# Reading the R76 helix and the Y41 strand: an antibody notebook

An arginine on a helix was the most distinctive feature of this site: a positive charge with an acid and an aromatic ring of the antibody both resting against it. The target was the AP2 domain-containing protein from Oxalobacteraceae, and the binder was an antibody Fv with a heavy and a light chain. Residues are numbered sequentially along each chain.

Target sequence: MPIKYVGCYEIDYTAERLRGCGSWGAYVAIFTQSPNPMHRYNVTSKQRVRADQLFATEAEAQEQAADAAQSLVASRQRKYSTGA

Starting design: VH: EVQLVESGGGLVQPGGSLRLSCAASGFSIYDDFIHWVRQAPGKGLEWLGEILPKVVTTDYADSVKGRFTISADTSKNTAYLQMNSLRAEDTAVYYCARLLGWDSTGDDYYWGQGTLVTVSS VL: DIQMTQSPSSLSASVGDRVTITCRASQDINNFLAWYQQKPGKAPKLLIYSASSLQSGVPSRFSGSGSGTDFTLTISSLQPEDFATYYCQQALQGRLTFGQGTKVEIK

Computed backbone of the complex, before any changes:
């Protein structure tokens, strides 16, 4: 299972073949380090990303999963805008 | 000013469907997680799910997975909660919110006022 | 999912009392815990974030402490406007979870 690190986050990303069409879906799970080094905390359970897209290859889906996970991590860390 | 406004609540029969809206102003929902939370009369807060429109991803509480669907229309800056196969225990005030996450500060939270859904014969 | 257990479920107190509410997480959540106050008919209001950081505009009689799995909200001298229901919320996982709530009532 491919793993990527962005800051204190560990990103597990994968492609899975979708039922009925032979195309691939992009999936991510995100973990962060614990103050206890024996544990990593699950921040985002495995879920489909870029769900409006079908990918022709496993490699393309994995690449898109990794990219989407970076955006997801950024949105978890982002201070919300207070106004216009 | 950041605001979230829920609408679409009302009375519905068991087995019925209802769609709630969460209109955002003062920020774009494209890059933000929007959460749905409900509170049954006299009960506590229950998280239902979230959406991040930018990466087209959702997650749901096990209690509603398969029956409820969260979506967004970024052109209207609005999130939606589609509720199907409604049951009496779904009776609650439904909130949409920007809620504190892992790296959030106190300035990052906002709740709507809530919309009441009553599921009764 | 991380379960949050609050204690007590309710309490009665007089104006001026020191009130203590506890919250326990089913796993280590570091300091990623928030406390909310909710009055009837209103959305929850944030009091404390990051376990011990006071939200802007919240009176200094509110304080939070704890880390890991055990957390405490303290009201040092209860005021009439503090009679409400209080919730903890873990802020570590995106699948957010809340405690069951603690109702603080007039004695």
């Amino acid at each position: 299972m491919p793993i990527k690190y962005v800051g204190c986050y560990e990103i597990d990303y994968t492609a899975e073949r979708l039922r009925g069409c032979g195309s691939w879906g992009a999936y991510v799970a995100i973990f962060t380090q614990s103050p206890n080094p024996m544990h990593r905390y699950n921040v985002t359970s495995k879920q489909r990303v870029r769900a409006d897209q079908l990918f022709a290859t496993e490699a393309e889906a994995q690449e898109q999963a990794a990219d989407a996970a970076q955006s997801l991590v950024a949105s978890r860390q982002r201070k919300y805008s207070t106004g216009a | 000013e950041v605001q979230l406004v829920e609408s679409g609540g009302g009375l519905v029969q068991p087995g019925g469907s209802l769609r709630l809206s969460c209109a955002a102003s003062g920020f774009s929902i494209y890059d933000d997680f929007i959460h749905w939370v409900r509170q049954a009369p006299g009960k506590g807060l229950e998280w239902l799910g979230e959406i991040l429109p930018k990466v087209v991803t959702t997650d749901y509480a096990d209690s509603v997975k398969g029956r409820f669907t969260i979506s967004a229309d970024t052109s209207k800056n609005t999130a939606y909660l589609q509720m199907n196969s409604l049951r009496a225990e779904d009776t609650a005030v439904y909130y949409c919110a920007r809620l504190l996450g892992w790296d959030s500060t106190g300035d990052d939270y906002y709740w709507g006022q809530g919309t009441l859904v009553t599921v009764s014969s | 999912d991380i379960q949050m257990t609050q204690s007590p479920s309710s309490l009665s107190a007089s104006v001026g009392d020191r009130v203590t509410i506890t919250c326990r997480a089913s796993q280590d959540i570091n300091n990623f815990l928030a406390w909310y106050q909710q009055k009837p008919g209103k959305a929850p209001k944030l009091l404390i974030y990051s376990a011990s950081s006071l939200q802007s505009g919240v009176p200094s009689r509110f304080s939070g402490s704890g880390s890991g799995t055990d957390f405490t909200l303290t009201i040092s001298s209860l005021q009439p406007e503090d009679f409400a229901t209080y919730y903890c919320q873990q802020a570590l996982q995106g699948r957010l979870t809340f405690g069951q709530g603690t109702k603080v009532e007039i004695k």

That arginine is R76. Heavy E50 formed a salt bridge with it, and heavy F33 lay against it along with L72 and S75. Heavy CDR-H2 ran along the target loop from Q47 to D52, while the light chain covered the strand residues Y41, N42 and V43. Every structure and every outcome here is a model's computed opinion of the interface; nothing was measured at the bench.

The starting design was the first working design. Each later design put its swaps onto the working design of the moment, and swaps were kept only where the text says so.

## The R50 loop, the R78 end of the helix and the strand edge

The first design paired heavy V56→W with light Q93→D. It was predicted to be tolerated, and the working design stayed as it was. Heavy V56 had sat against target R50, A51 and D52; W56 kept to A51 and D52 and held backbone hydrogen bonds to R50 and A51. Light D93 lost Q93's hydrogen bond to the backbone of N42 and touched V43 instead, while the backbone bond from light G94 to V43 disappeared. The contacts don't show what made up for these losses.

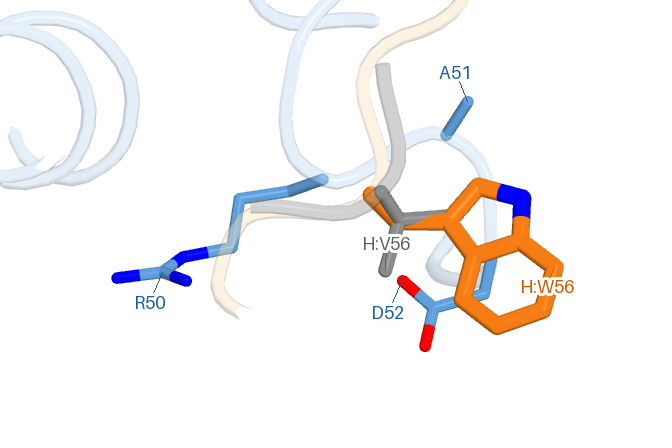
Heavy V56→W beside target R50, A51 and D52 (blue), with the old side chain in gray and the new one in orange. Here and below, any dashes link polar atoms that lie close in one sampled model; a bond that most other predictions lack is treated as absent in the text.

Next came heavy D31→E with heavy T105→L. This pair, too, was predicted to be tolerated, with no change to the working design. D31 had made a salt bridge with target R78 and a backbone hydrogen bond to S75; E31 kept only the latter. In CDR-H3, T105 had merely grazed K79, whereas L105 rested on Y80. That new hydrophobic contact may have offset the lost charge pairing.

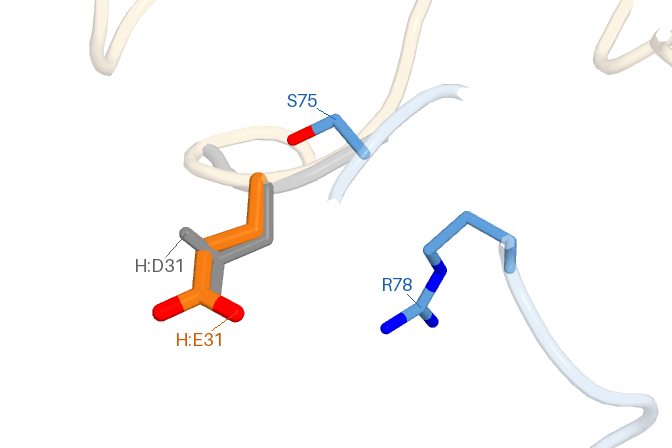
Heavy D31→E, shown with target S75 and R78.

Light D28→E and light G94→L were then combined. The model expected the pair to be tolerated, and neither swap was carried forward. D28 had both touched and hydrogen-bonded Y41; E28 kept the touch but not the bond. L94 preserved the backbone bond to V43 and added contact with T44. The salt bridge between heavy E50 and R76 also vanished, and the contacts alone don't explain why that cost so little.

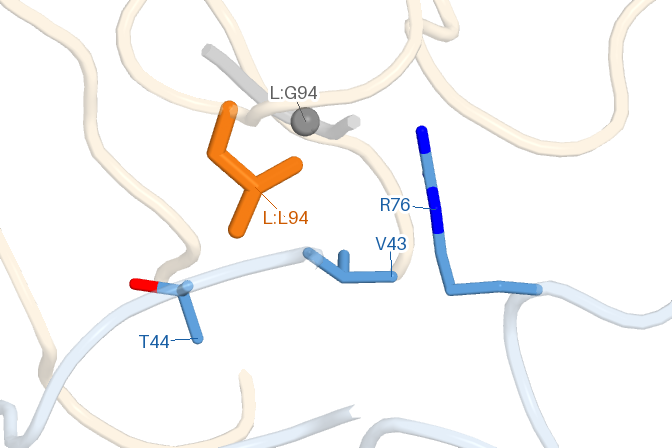
Light G94→L, shown with target V43, T44 and R76.

## The Q47–V49 stretch and the face of Y41

Heavy T57→D and heavy R98→L made up the next design, which was predicted to be severely damaging; the working design stood. T57 had hydrogen-bonded Q47 and the backbone of R48 while resting on V49. R98 had only skimmed S81. With both swaps in place, the model could not settle on a binding arrangement, so no new contacts can be read. An acid in T57's snug, partly hydrophobic setting is a plausible cause, but this pair could not isolate it.

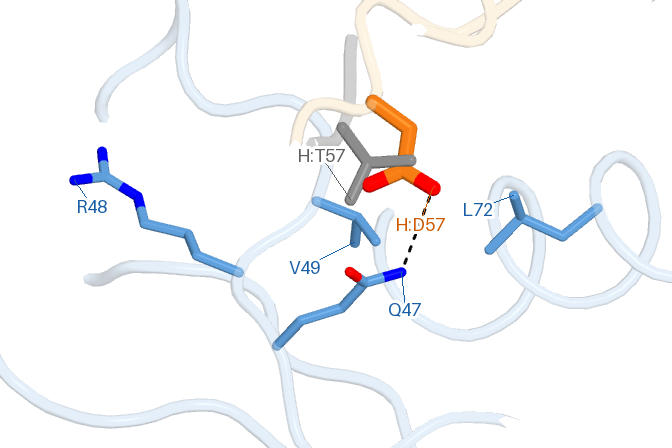
Heavy T57→D, shown with target Q47, R48, V49 and L72.

Heavy R98→M was then joined to light L92→Y. The prediction was again severely damaging, and the working design was retained. L92 had rested on Y41, and R98 had only a glancing contact with S81. The modelled complex lost any trustworthy placement, leaving the contribution of each swap open. Tyrosine's extra bulk at position 92 may have been hard to fit.

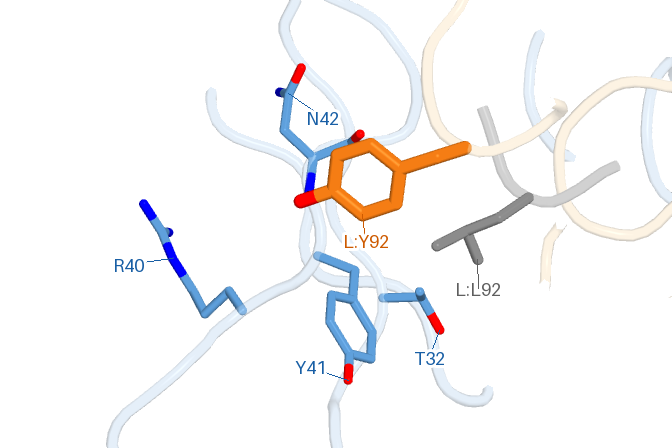
Light L92→Y, shown with target T32, R40, Y41 and N42.

The same heavy R98→M returned, now beside light D28→Y. This time the outcome was tolerated, though the working design did not change. M98 had no lasting contact with the target. Y28 gave up D28's hydrogen bond to Y41 but lay against both P35 and Y41, a broader contact that may have compensated. Since R98→M was harmless here, suspicion in the preceding design shifted to L92→Y.

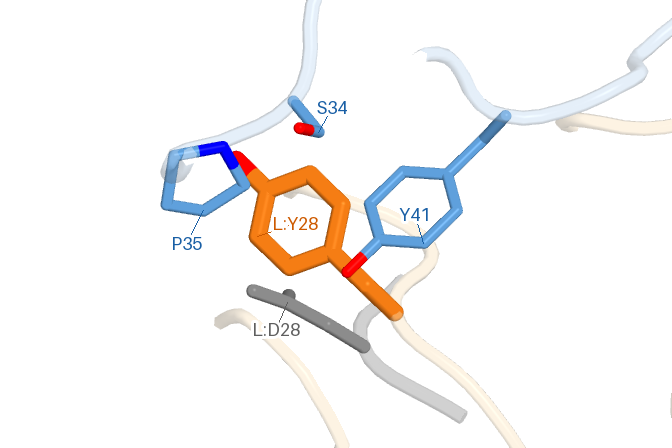
Light D28→Y, shown with target S34, P35 and Y41.

## CDR-H2 on the helix, CDR-H3 near the tail

Heavy D32→N and heavy K54→A were tried together and predicted to be tolerated; the working design kept D32 and K54. D32 had no stable target contact, and N32 only brushed K79. K54 had rested on S71, while A54 instead made a backbone hydrogen bond to R50. That bond doesn't depend on a side chain, which may be why the lysine could be spared.

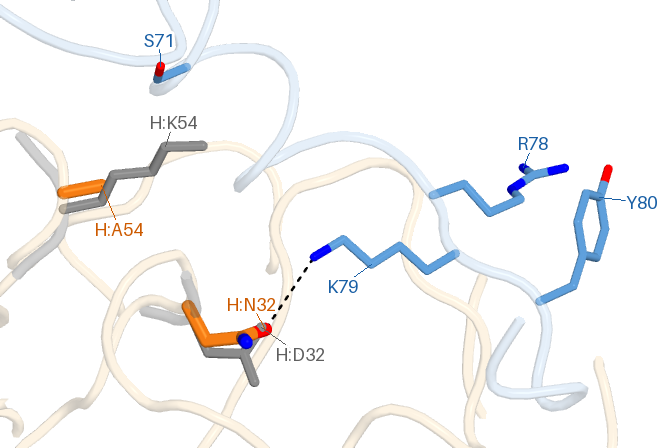
Heavy K54→A and D32→N, shown with target S71, R78, K79 and Y80.

A design with heavy V55→D and light G94→Y was predicted to be severely damaging, so neither swap was kept. V55 had nestled against A68 and made a backbone hydrogen bond with R50; G94 had a backbone bond with V43. No reliable arrangement of the new side chains emerged. A charge facing A68 would be unfavorable, but the tyrosine could equally have contributed.

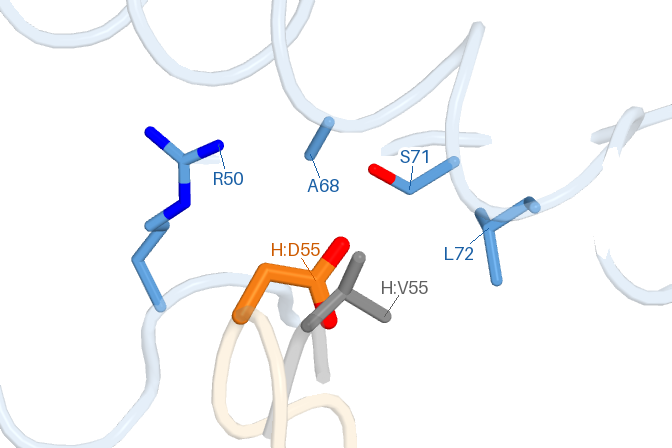
Heavy V55→D, shown with target R50, A68, S71 and L72.

Heavy R98→K with light L92→I was predicted to be tolerated, leaving the working design in place. K98 found no durable contact. I92 rested on Y41 just as L92 had, which fits the close match in size and hydrophobic character between the two.

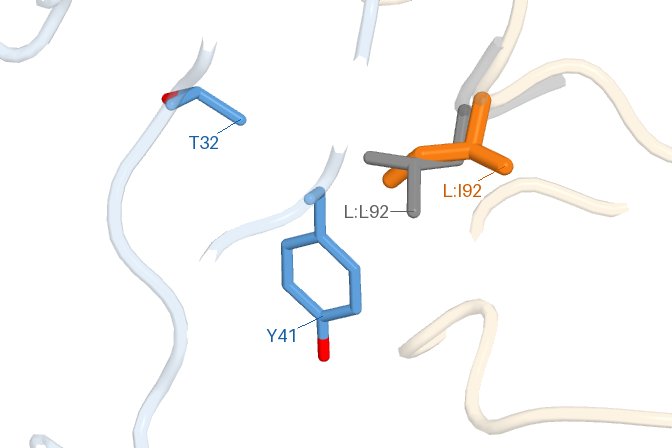
Light L92→I, shown with target T32 and Y41.

Heavy D32→N came back with heavy V55→P, and the pair was predicted to be severely damaging; the working design was unaltered. V55's contact with A68 and backbone bond with R50 could no longer be placed with confidence, nor could N32. Because D32→N had been tolerated alongside K54→A, V55→P is the likelier cause. Proline lacks the backbone N–H of other residues, which may matter where a backbone bond is needed.

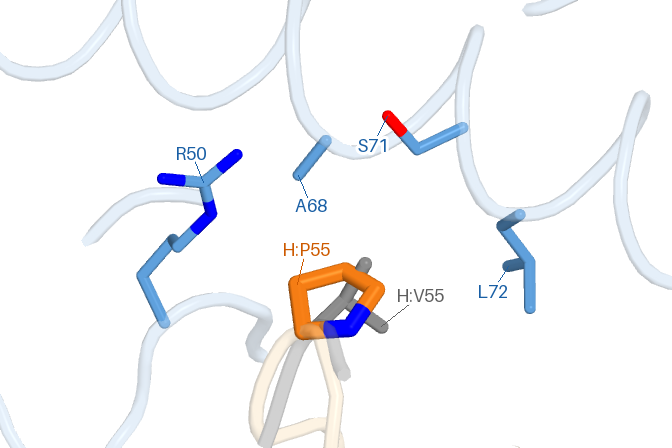
Heavy V55→P, shown with target R50, A68, S71 and L72.

Heavy T57→D reappeared, this time with heavy D103→H. It was predicted to be severely damaging once more, and the working design remained. D103 had hydrogen-bonded and touched Q77, but no dependable new arrangement was found for either residue. T57→D had now failed in the predictions with two different partners, strengthening the case against an acid there. D103→H was not tested separately.

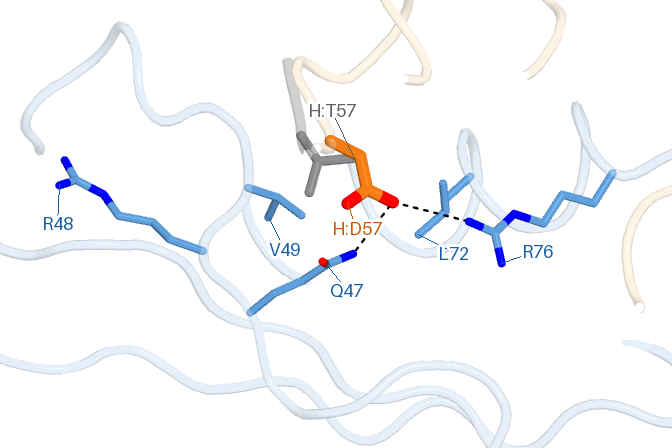
Heavy T57→D in this second pairing, shown with target Q47, R48, V49, L72 and R76.

## CDR-L3 along N42 and V43

Heavy V56→A and light G94→S were introduced together. The pair was predicted to be plainly advantageous, and both swaps entered the working design. A56 kept its backbone bond with A51 and its contact with R50 and D52, losing only the side-chain contact with A51. S94 retained the backbone bond with V43 and added hydrogen bonds to the backbone of V43 and to T44. Heavy V55 also reached S71. The small polar serine may have helped, but the gain belongs to the pair.

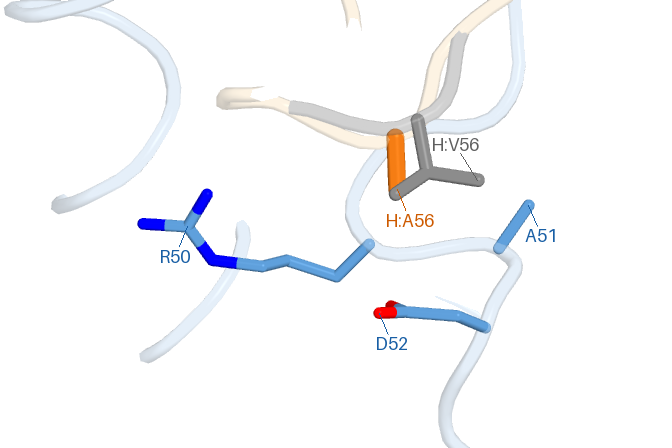
Heavy V56→A, shown with target R50, A51 and D52.

From this new working design, heavy I29→V was combined with light Q93→K. The model rated the result tolerated, and neither was adopted. Residue 29 had no lasting target contact before or after. K93 replaced Q93's hydrogen bond to the backbone of N42 with one to N42 itself and rested on the same residue. One polar contact seems to have substituted for another.

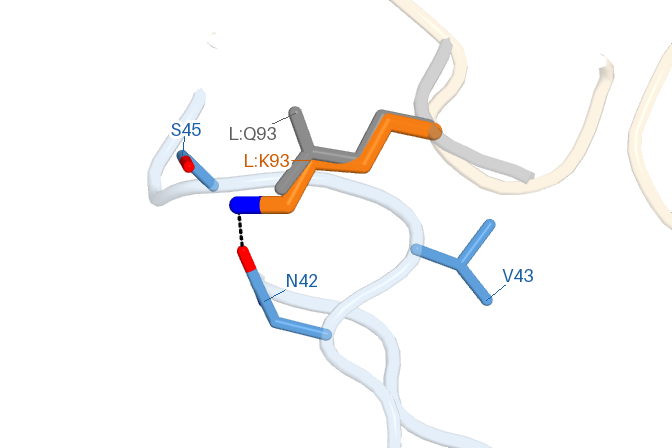
Light Q93→K, shown with target N42, V43 and S45.

Light A91→V and light Q93→N followed. They were predicted to be plainly advantageous, and both were carried forward. N93 kept the hydrogen bond to the backbone of N42 and added bonds to N42 and S45. Light N30 gained a hydrogen bond to Y41, while S94 lost its bond to T44. V91 made no stable target contact. The shorter amide of N93 may suit this polar patch better, though A91→V cannot be excluded as a contributor.

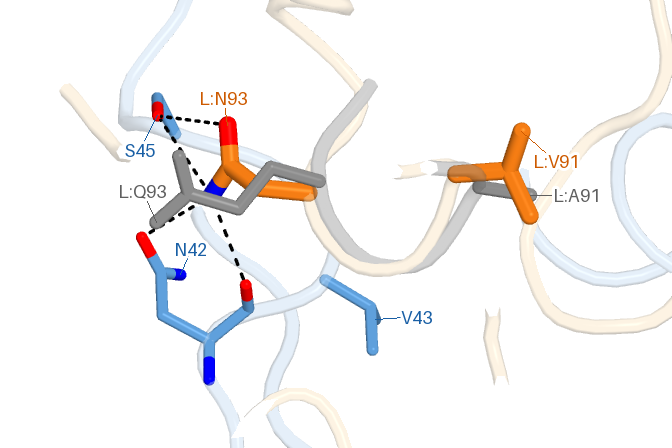
Light Q93→N and A91→V, shown with target N42, V43 and S45.

## CDR-H3 over Y80 and R78

Heavy R98→L and heavy G106→R came next, predicted to be plainly advantageous, and both joined the working design. R98 had been near R78, a residue of like charge; L98 rested on Y80. G106 had scarcely met Y80, whereas R106 lay against R78 and Y80 and hydrogen-bonded the backbone of R78. Heavy W102 also reached L72. Fuller contact around the aromatic Y80 is a reasonable explanation, with credit shared between the swaps.

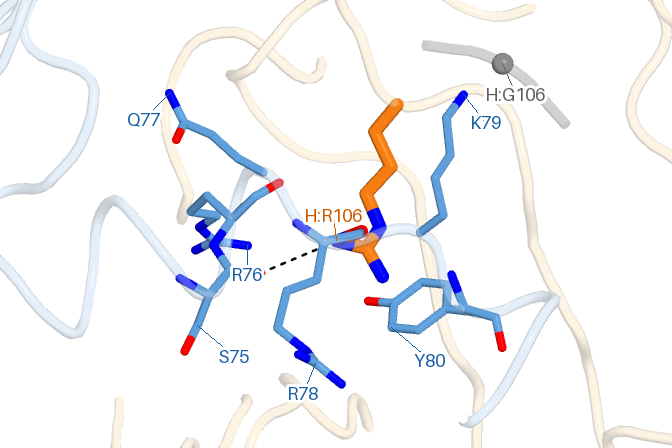
Heavy G106→R, with the old binder laid onto the new pose, shown with target S75, R76, Q77, R78, K79 and Y80.

Heavy G101→Y was paired with light N30→Y. The prediction was severely damaging, and the working design held. Y101 rested on R76 and hydrogen-bonded the backbone of V43, but neighboring W102 lost its own bonds to that backbone and to T44, along with its contact with I30. Y30 moved onto P35 and gave up N30's contact and hydrogen bond with Y41. New contacts at T32 and Y9 did not make up for this. Added bulk may have disturbed W102, but the two swaps were not separated.

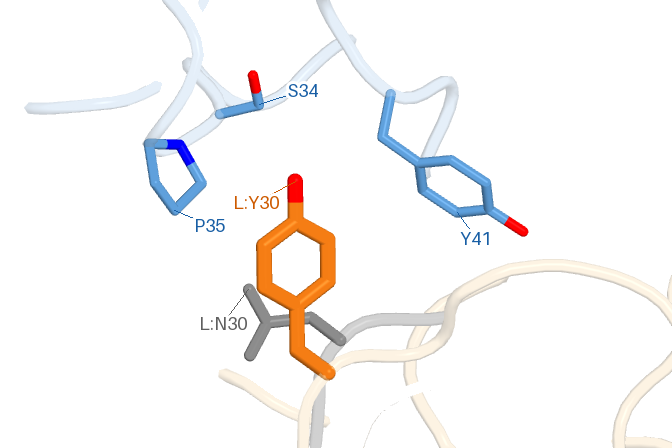
Light N30→Y, shown with target S34, P35 and Y41.

## N42 again, and back to R76

Heavy T105→S and light N93→V were predicted to be damaging together, so the working design kept T105 and N93. S105 merely brushed K79, as T105 had brushed Q77. V93 only skimmed N42 and V43, without N93's hydrogen bonds to N42 and its backbone. Contacts gained at R78, S71 and T44 did not rescue the prediction. Valine cannot form side-chain hydrogen bonds, a likely part of the cost.

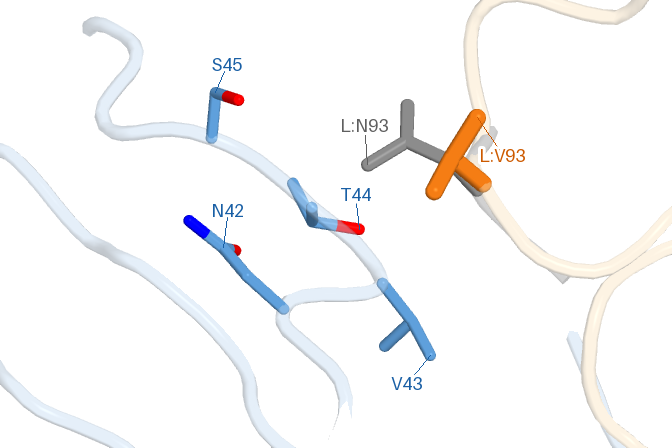
Light N93→V, shown with target N42, V43, T44 and S45.

Heavy F33→K and heavy K54→D were also predicted to be damaging, and neither was kept. F33 had rested on L72, S75 and R76; K33 held no lasting contact. D54 barely met R50, where K54 had made a backbone hydrogen bond. The whole pose shifted, taking with it the E50–R76 salt bridge and heavy L52's contacts with L72 and S75. Replacing an aromatic ring with a positive charge beside R76 is a plausible cause, though K54→D was present too.

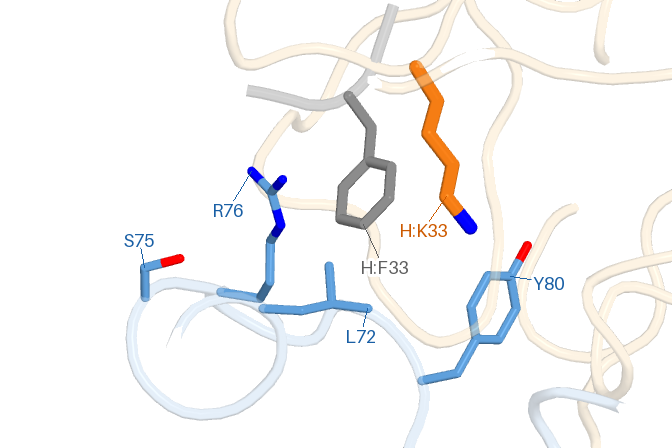
Heavy F33→K, shown with target L72, S75, R76 and Y80.

The best design overall was therefore the working design carrying heavy V56→A, R98→L and G106→R with light A91→V, Q93→N and G94→S. It was predicted to be far better than the start, with a confidently modelled interface.

Final design: VH: EVQLVESGGGLVQPGGSLRLSCAASGFSIYDDFIHWVRQAPGKGLEWLGEILPKVATTDYADSVKGRFTISADTSKNTAYLQMNSLRAEDTAVYYCALLLGWDSTRDDYYWGQGTLVTVSS VL: DIQMTQSPSSLSASVGDRVTITCRASQDINNFLAWYQQKPGKAPKLLIYSASSLQSGVPSRFSGSGSGTDFTLTISSLQPEDFATYYCQQVLNSRLTFGQGTKVEIK

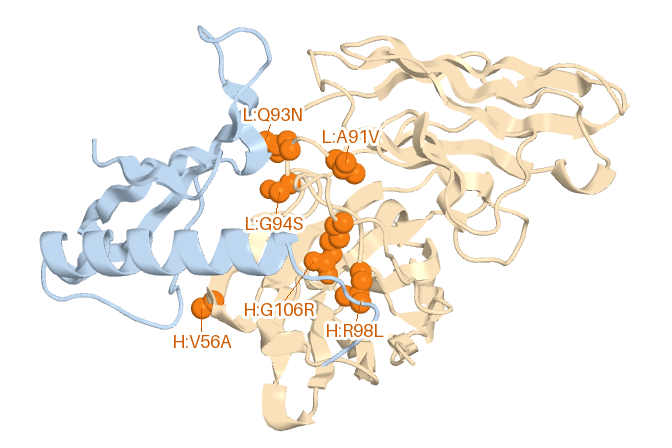
The whole final complex, with the target in pale blue, the binder in pale orange and the side chains that differ from the start as orange spheres.

## What this target wants from a binder

The predictions favor a heavy chain that sets hydrophobic and aromatic side chains on the helix. F33 and L52 cover L72 and S75, and W102 reaches from Y9 to R76. Lysine at 33 looked harmful, though it was tested only with K54→D. Acids suit the basic residues around them: in the final model E50 pairs with R76, D32 with R78 and D107 with K79. Yet designs that lost the E50 or D31 salt bridge were still tolerated, so no single charge pair explains the interface.

Along the R50 loop, the predictions favor keeping V55 and T57. Proline at 55 and aspartate at 57 are best avoided; aspartate at 55 is also suspect, but was tried only with light G94→Y. Position 56 is more forgiving, accepting tryptophan as well as alanine.

On the light chain, position 92 favors a leucine or isoleucine against Y41, not tyrosine. Position 93 favors a polar side chain facing N42, with asparagine in the best design and valine in a worse one. Serine at 94 fits well, and leucine was tolerated. Position 28 accepted glutamate and tyrosine. Near the target's tail, leucine at heavy 98 and arginine at heavy 106 are favored as a pair around Y80; their separate contributions remain unknown.